The target is acylphosphatase from Fulvimarina.

Target sequence: MAQERIRVLVHGRVQGVGFRAWTRQAAEMRRLTGWCRNRSSGAVEVLAAGASEDLRRFLADLEEGPSLAAVDRVERIDIGEDGGEDFAVLENFEIRPTA

Starting nanobody, numbered sequentially along the chain: QVQLQESGGGLVQAGDSLRLSCTTSGSTISDYVMGWFRQAPGEEREFGASIDGDDDTSYADSVKGRFTISRDNAKNTVYLQMNSLKAEDTAVYYCAALGDVSGAGPYGDTYWGQGTQVTVSS

All structures and effects described here are computed predictions, and none rests on a binding measurement.

## Step 1: positions 58 and 98

The binder receives aspartate in place of Ser58 (CDR2) and phenylalanine in place of Leu98 (CDR3), which rest against target Arg13 and Leu68, respectively. Upon these substitutions, the complex is predicted to form about as readily, and the starting design remains the parent. Both new residues keep the same partners. Binder Asp100 gains hydrogen bonds to target Ser67, and binder Pro106 meets target Met29, without net benefit.

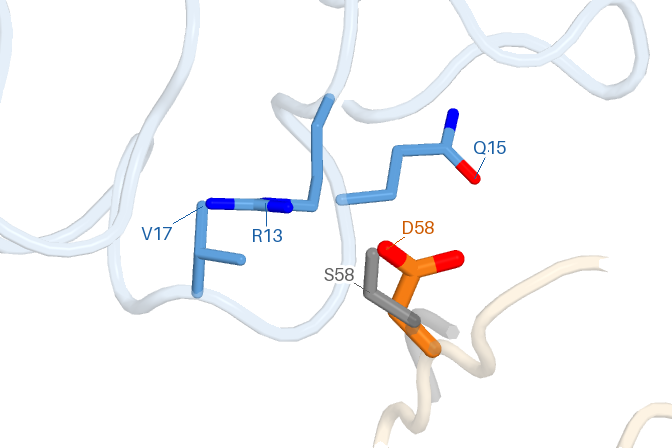
Aspartate in place of Ser58 near target Arg13, Gln15 and Val17, with the old side chain gray, the new one orange and target residues blue. Dashes in these pictures mark polar contacts in a single prediction; only those that persist from model to model count as bonds in the text.

## Step 2: positions 52 and 103

Valine is introduced in place of Asp52 (CDR2), which contacts target Gly16 and forms a salt bridge with Arg20. Aspartate goes in place of Gly103 (CDR3), which grazes target Gln25. The binder is expected to show a large loss in affinity, and both are discarded. The variant cannot be placed reliably on the target. Losing the salt bridge is a plausible cause, although the substitutions are not separated.

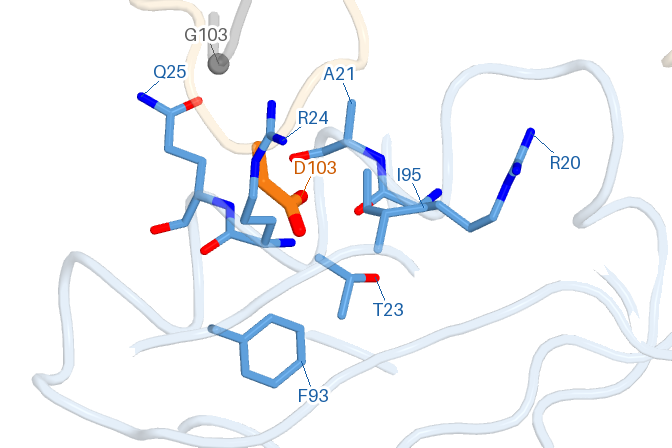
Aspartate in place of Gly103, laid onto the parent's pose near target Ala21, Arg24 and Gln25.

## Step 3: position 100

The binder takes phenylalanine in place of Asp100, a CDR3 residue without a persistent target contact. In the model, this seems binding-neutral and is not retained. The ring reaches target Trp22 and Pro66, so added nonpolar contact does not necessarily help.

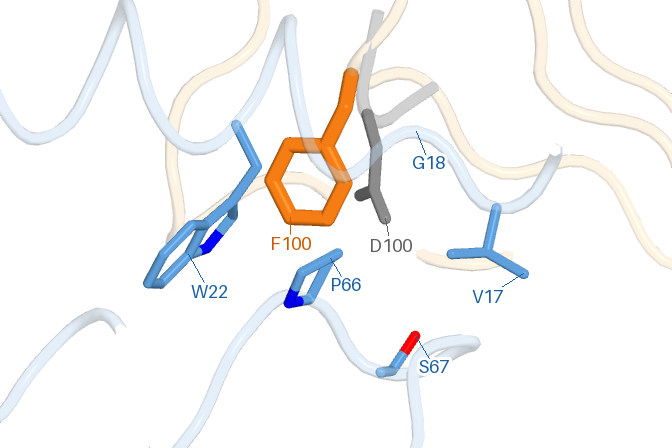
Phenylalanine in place of Asp100, near target Trp22, Pro66 and Ser67.

## Step 4: position 110

Valine stands in place of Thr110 in CDR3, which has no regular partner on the target. The complex is predicted to form about as readily, and the parent is unchanged. Val110 brushes target Ser67, while binder framework residue Phe47 loses contact with target Leu68. This similarly sized side chain appears to matter little.

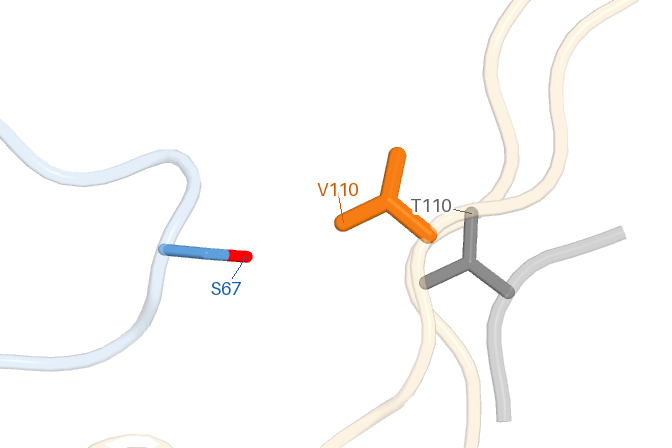
Valine in place of Thr110, beside target Ser67.

## Step 5: position 100

This step puts asparagine in place of binder Asp100, which does not consistently reach the target. The expected affinity is on a par with that of the parent, which stays. Asn100 likewise makes no lasting contact, suggesting that the charge here is dispensable.

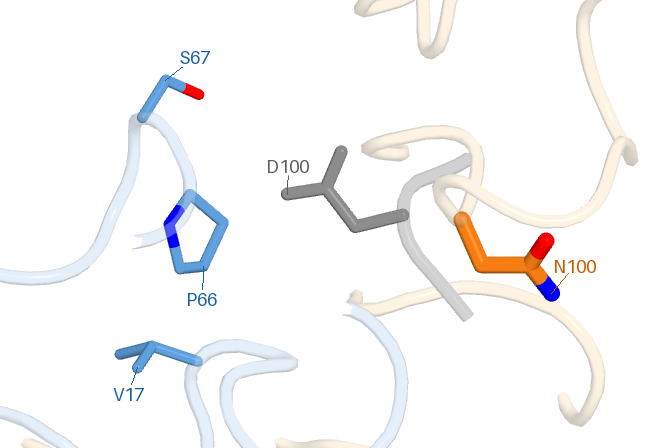
Asparagine in place of Asp100, near target Val17, Pro66 and Ser67.

## Step 6: position 56

The binder carries asparagine in place of Asp56 (CDR2), which forms a salt bridge with target Arg20 and a hydrogen bond with Asn38. The substitution appears neutral for predicted binding and is set aside. The amide keeps the hydrogen bond but gives up the salt bridge, perhaps affordably because binder Asp52 and Asp54 still pair with the arginine.

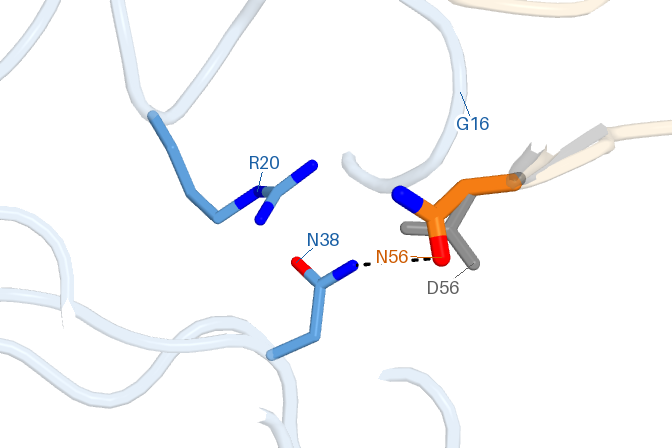
Asparagine in place of Asp56, with target Gly16, Arg20 and Asn38.

## Step 7: position 98

Glutamine is introduced in place of binder Leu98, which lies against target Leu68. Upon this substitution, the complex is predicted to form more readily, and the variant becomes the parent. Gln98 keeps the Leu68 contact and hydrogen-bonds to the backbone of target Val17, Ser67 and Leu68, as well as the Ser67 side chain. Binder Thr110 also bonds to Ser67, while binder Phe47 loses Leu68. The amide probably satisfies polar loop groups that leucine can only cover.

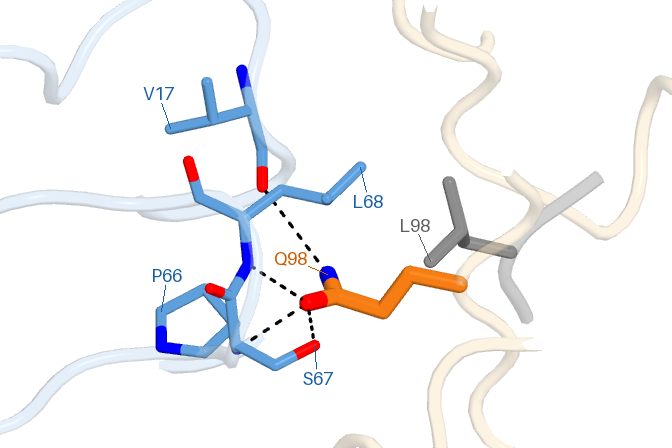
Glutamine in place of Leu98, with target Val17, Pro66, Ser67 and Leu68.

## Step 8: positions 54 and 56

CDR2 receives phenylalanine in place of Asp54 and glutamate in place of Asp56. Both aspartates pair with target Arg20, and Asp56 also bonds to target Asn38. The binder is expected to roughly match the parent in affinity, and neither substitution is kept. Phe54 lies against target Arg20 and Ile95, while Glu56 only skims the surface. Either the ring's contacts compensate or these salt bridges contribute little.

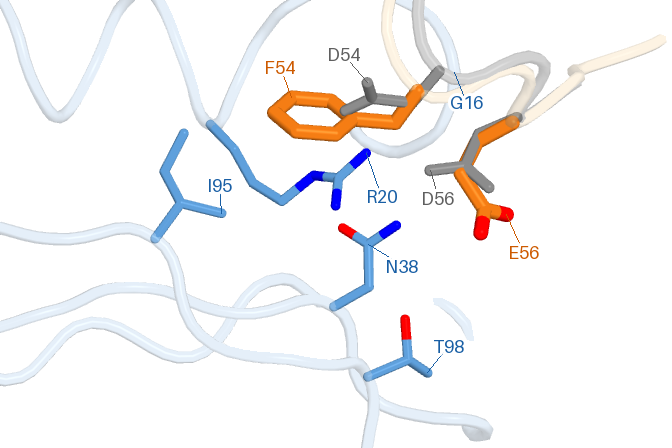
Phenylalanine in place of Asp54 and glutamate in place of Asp56, near target Arg20, Asn38 and Ile95.

## Step 9: positions 52 and 106

Tyrosine goes in place of binder Asp52, the partner of target Gly16 and Arg20, and leucine in place of Pro106 (CDR3), which touches target Trp22 and Gln25. The pair seems to hurt modelled binding and is dropped. Tyr52 contacts target Gly18 and Ala21, while Leu106 meets target Ala26 and Trp22, bonding to the latter through its own backbone. Binder Asp56 engages target Gly16, but neither position 52 nor Asp54 now forms a salt bridge with Arg20, which may outweigh the gains.

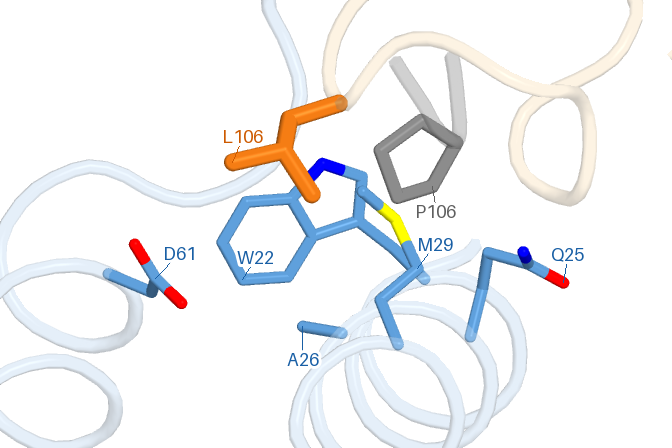
Leucine in place of Pro106, with target Trp22, Gln25, Ala26 and Met29.

## Step 10: position 52

The sole substitution is isoleucine in place of binder Asp52, which sits against target Gly16 and pairs with Arg20. The complex is predicted to form far less readily, so the parent stands. No dependable binding arrangement emerges. A branched nonpolar side chain probably suits this charged site poorly, consistent with the valine in step 2.

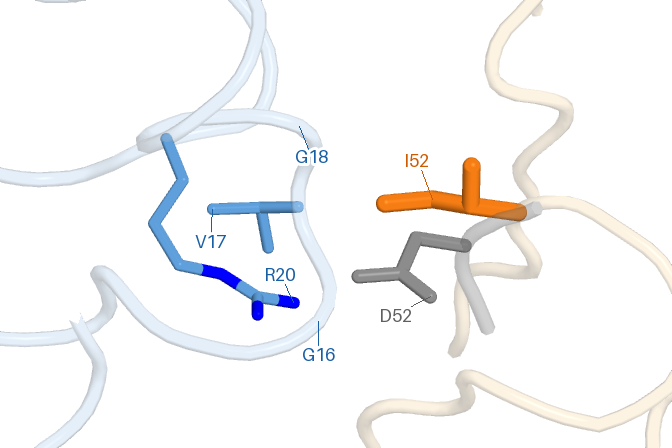
Isoleucine in place of Asp52, near target Gly16, Gly18 and Arg20.

## Step 11: positions 54 and 58

The binder takes leucine in place of Asp54, which pairs with target Arg20, and isoleucine in place of Ser58, which touches target Arg13. A large loss in affinity is expected, and both are rejected. The model finds no convincing placement. Because step 8 tolerates losing Asp54, crowding by Ile58 is a candidate explanation, but neither substitution is tested alone.

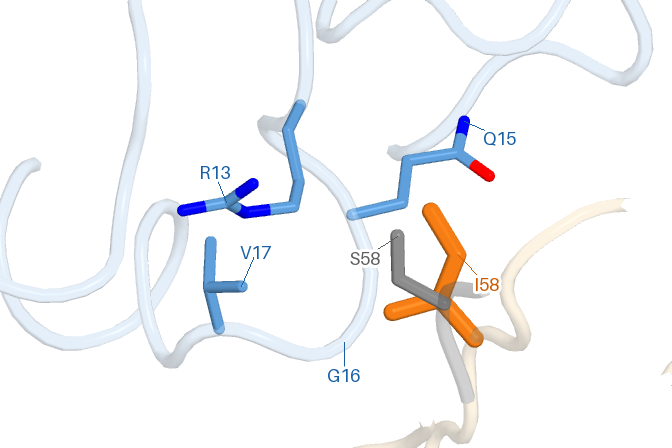
Isoleucine in place of Ser58, near target Arg13, Gln15 and Val17.

## Step 12: position 52

Tyrosine in place of binder Asp52, the residue contacting target Gly16 and Arg20, is now examined alone. It appears to weaken predicted binding and is not retained. The ring again meets target Gly18 and Ala21, and binder Asp56 again engages Gly16. This substitution could therefore account for the loss in step 9, probably because ring contacts cannot replace a well-placed carboxylate.

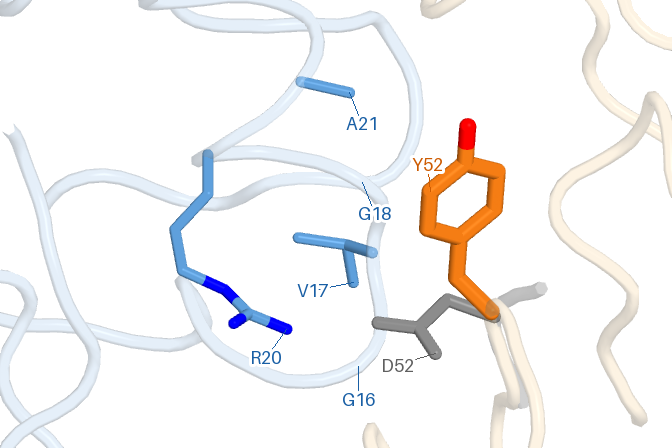
Tyrosine in place of Asp52, with target Gly16, Gly18, Arg20 and Ala21.

## Step 13: position 50

CDR2 carries glutamine in place of Ser50, whose hydroxyl bonds to the backbone of target Gly16. Upon this substitution, the complex is predicted to form far less readily, and the parent is kept. The binder's position becomes uncertain. Glutamine can also donate hydrogen bonds, but is probably too long for so close an approach.

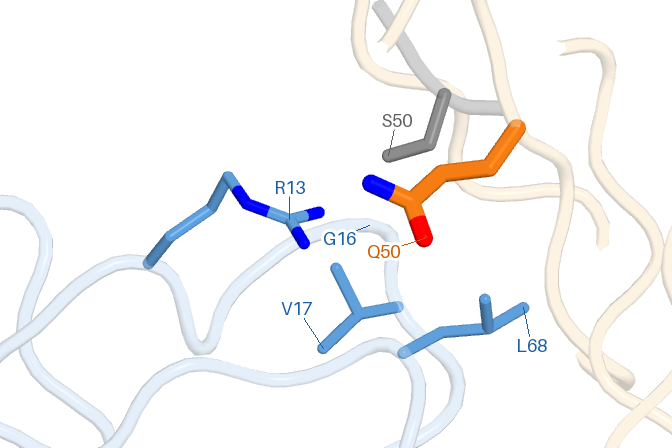
Glutamine in place of Ser50, near target Gly16, Val17 and Leu68.

## Step 14: position 58

Alanine is introduced in place of binder Ser58, which rests against target Arg13. The binder is expected to gain affinity, and this variant, with Gln98 and Ala58, becomes the parent. Ala58 touches the same arginine, so the contacts do not explain the gain. Removing a hydroxyl with no target partner may reduce the cost of shedding water.

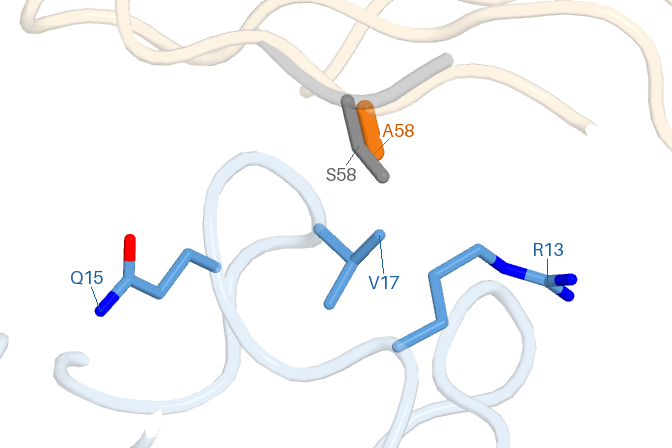
Alanine in place of Ser58, with target Arg13, Gln15 and Val17.

## Step 15: positions 58 and 98

The binder receives asparagine in place of Ala58, next to target Arg13, and leucine in place of Gln98, which bonds to target Val17, Ser67 and Leu68 and touches Pro66. In the model, the pair seems to hurt binding and is discarded. Asn58 keeps Arg13 and adds a hydrogen bond to the backbone of target Gln15, whereas Leu98 retains only contact with Leu68. Step 7 suggests that losing glutamine contributes, although losing alanine may too.

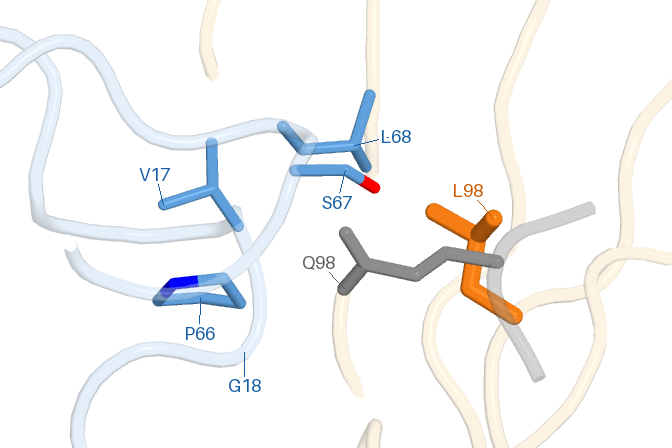
Leucine in place of Gln98, with target Val17, Pro66, Ser67 and Leu68.

## Step 16: positions 56 and 104

Lysine stands in place of binder Asp56, the partner of target Arg20 and Asn38, and leucine in place of Ala104 (CDR3), which grazes target Gln25. The complex is predicted to form less readily, and neither is carried forward. Lys56 lies against target Gln15 and Gly16, Leu104 finds no stable partner, and binder Pro106 loses target Met29. Since neutral asparagine is tolerated at 56, repulsion between lysine and Arg20 is a plausible, though unisolated, cause.

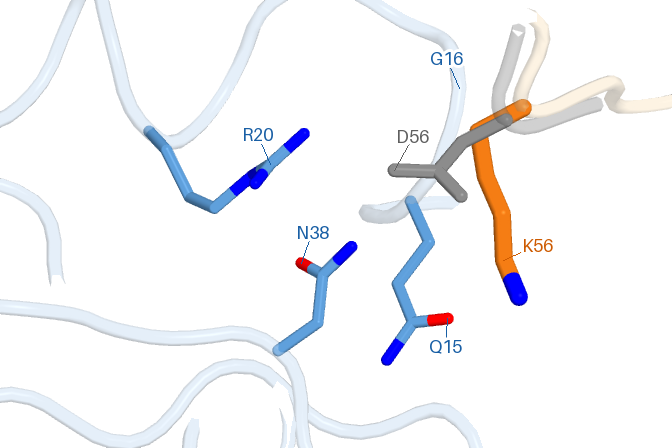
Lysine in place of Asp56, with target Gln15, Gly16, Arg20 and Asn38.

## Step 17: positions 50 and 101

Leucine goes in place of binder Ser50, which bonds to the target Gly16 backbone, and serine in place of Val101 (CDR3), which brushes target Ala21. The expected affinity falls far below that of the parent, which stays. Leu50 contacts target Val17 and Leu68 but lacks the hydrogen bond, and Ser101 makes no sustained contact. Binder Gln98 also loses its bonds to the target backbone. Together with step 13, this suggests that larger residues at 50 disturb the fit.

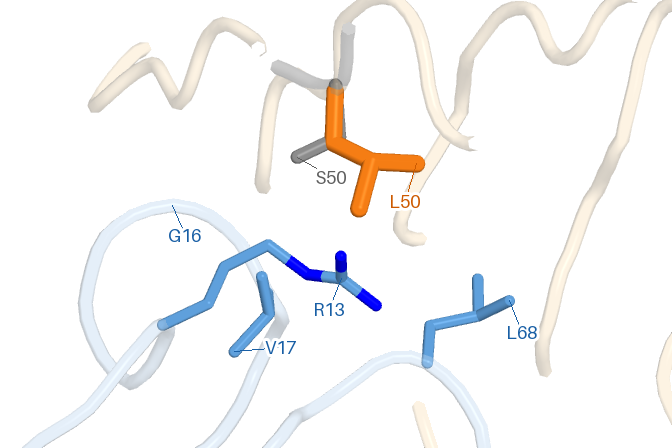
Leucine in place of Ser50, with target Gly16, Val17 and Leu68.

## Step 18: positions 102 and 108

CDR3 takes phenylalanine in place of Ser102, which lightly touches target Arg24, and glutamate in place of Gly108, which has no consistent target contact. The pair seems to help predicted binding, and both are retained. The binder shifts, and Phe102 settles against target Trp22, Gln25, Ala26, Met29 and Asp61, with its backbone bonding to Gln25. Binder Gln98 loses its bonds to the target backbone, and Glu108 stays unengaged. Covering this partly nonpolar helical surface probably drives the gain, though an indirect contribution from Glu108 cannot be excluded.

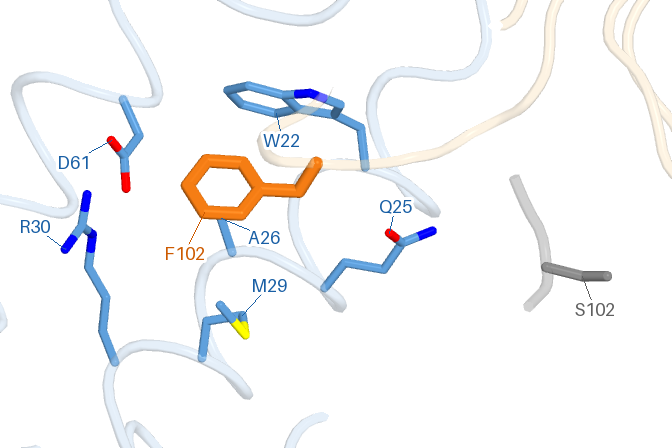
Phenylalanine in place of Ser102, with the old binder laid onto the new pose, near target Trp22, Gln25, Ala26, Met29 and Asp61.

## Final design and target preferences

The best design combines Ala58, Gln98, Phe102 and Glu108. It is predicted to bind far better than the starting nanobody, with moderate confidence in the modelled interface.

Final sequence: QVQLQESGGGLVQAGDSLRLSCTTSGSTISDYVMGWFRQAPGEEREFGASIDGDDDTAYADSVKGRFTISRDNAKNTVYLQMNSLKAEDTAVYYCAAQGDVFGAGPYEDTYWGQGTQVTVSS

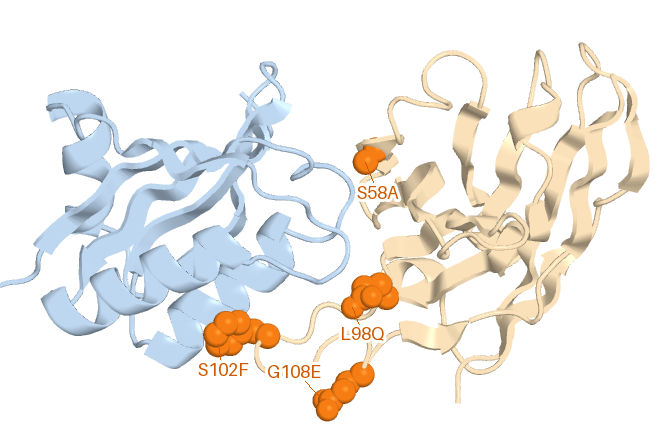
The whole final complex, with the target pale blue, the binder pale orange and side chains that differ from the start as orange spheres.

The predictions favor a closely fitted CDR2: serine at 50 for the target Gly16 backbone, aspartate at 52 for target Arg20, and a small alanine at 58 against target Arg13. Binder Asp54 and Asp56 also pair with Arg20 but appear more replaceable. Binder Val33 and Phe37 provide nonpolar cover for target Leu68, while binder Phe47 meets Arg13 and Tyr107 meets Ser67, though none of these is varied.

In CDR3, the predictions favor glutamine over leucine at 98, although its hydrogen bonds depend on the pose and only its contact with target Leu68 persists in the final model. They also favor an aromatic ring at 102, tested only alongside Glu108, against the target helix bearing Trp22 and Met29. The substitutions tried at 100 and 110 offer little. The models argue against larger side chains at 50 and nonpolar or aromatic residues at 52 and, less certainly, against isoleucine at 58 and a positive charge at 56.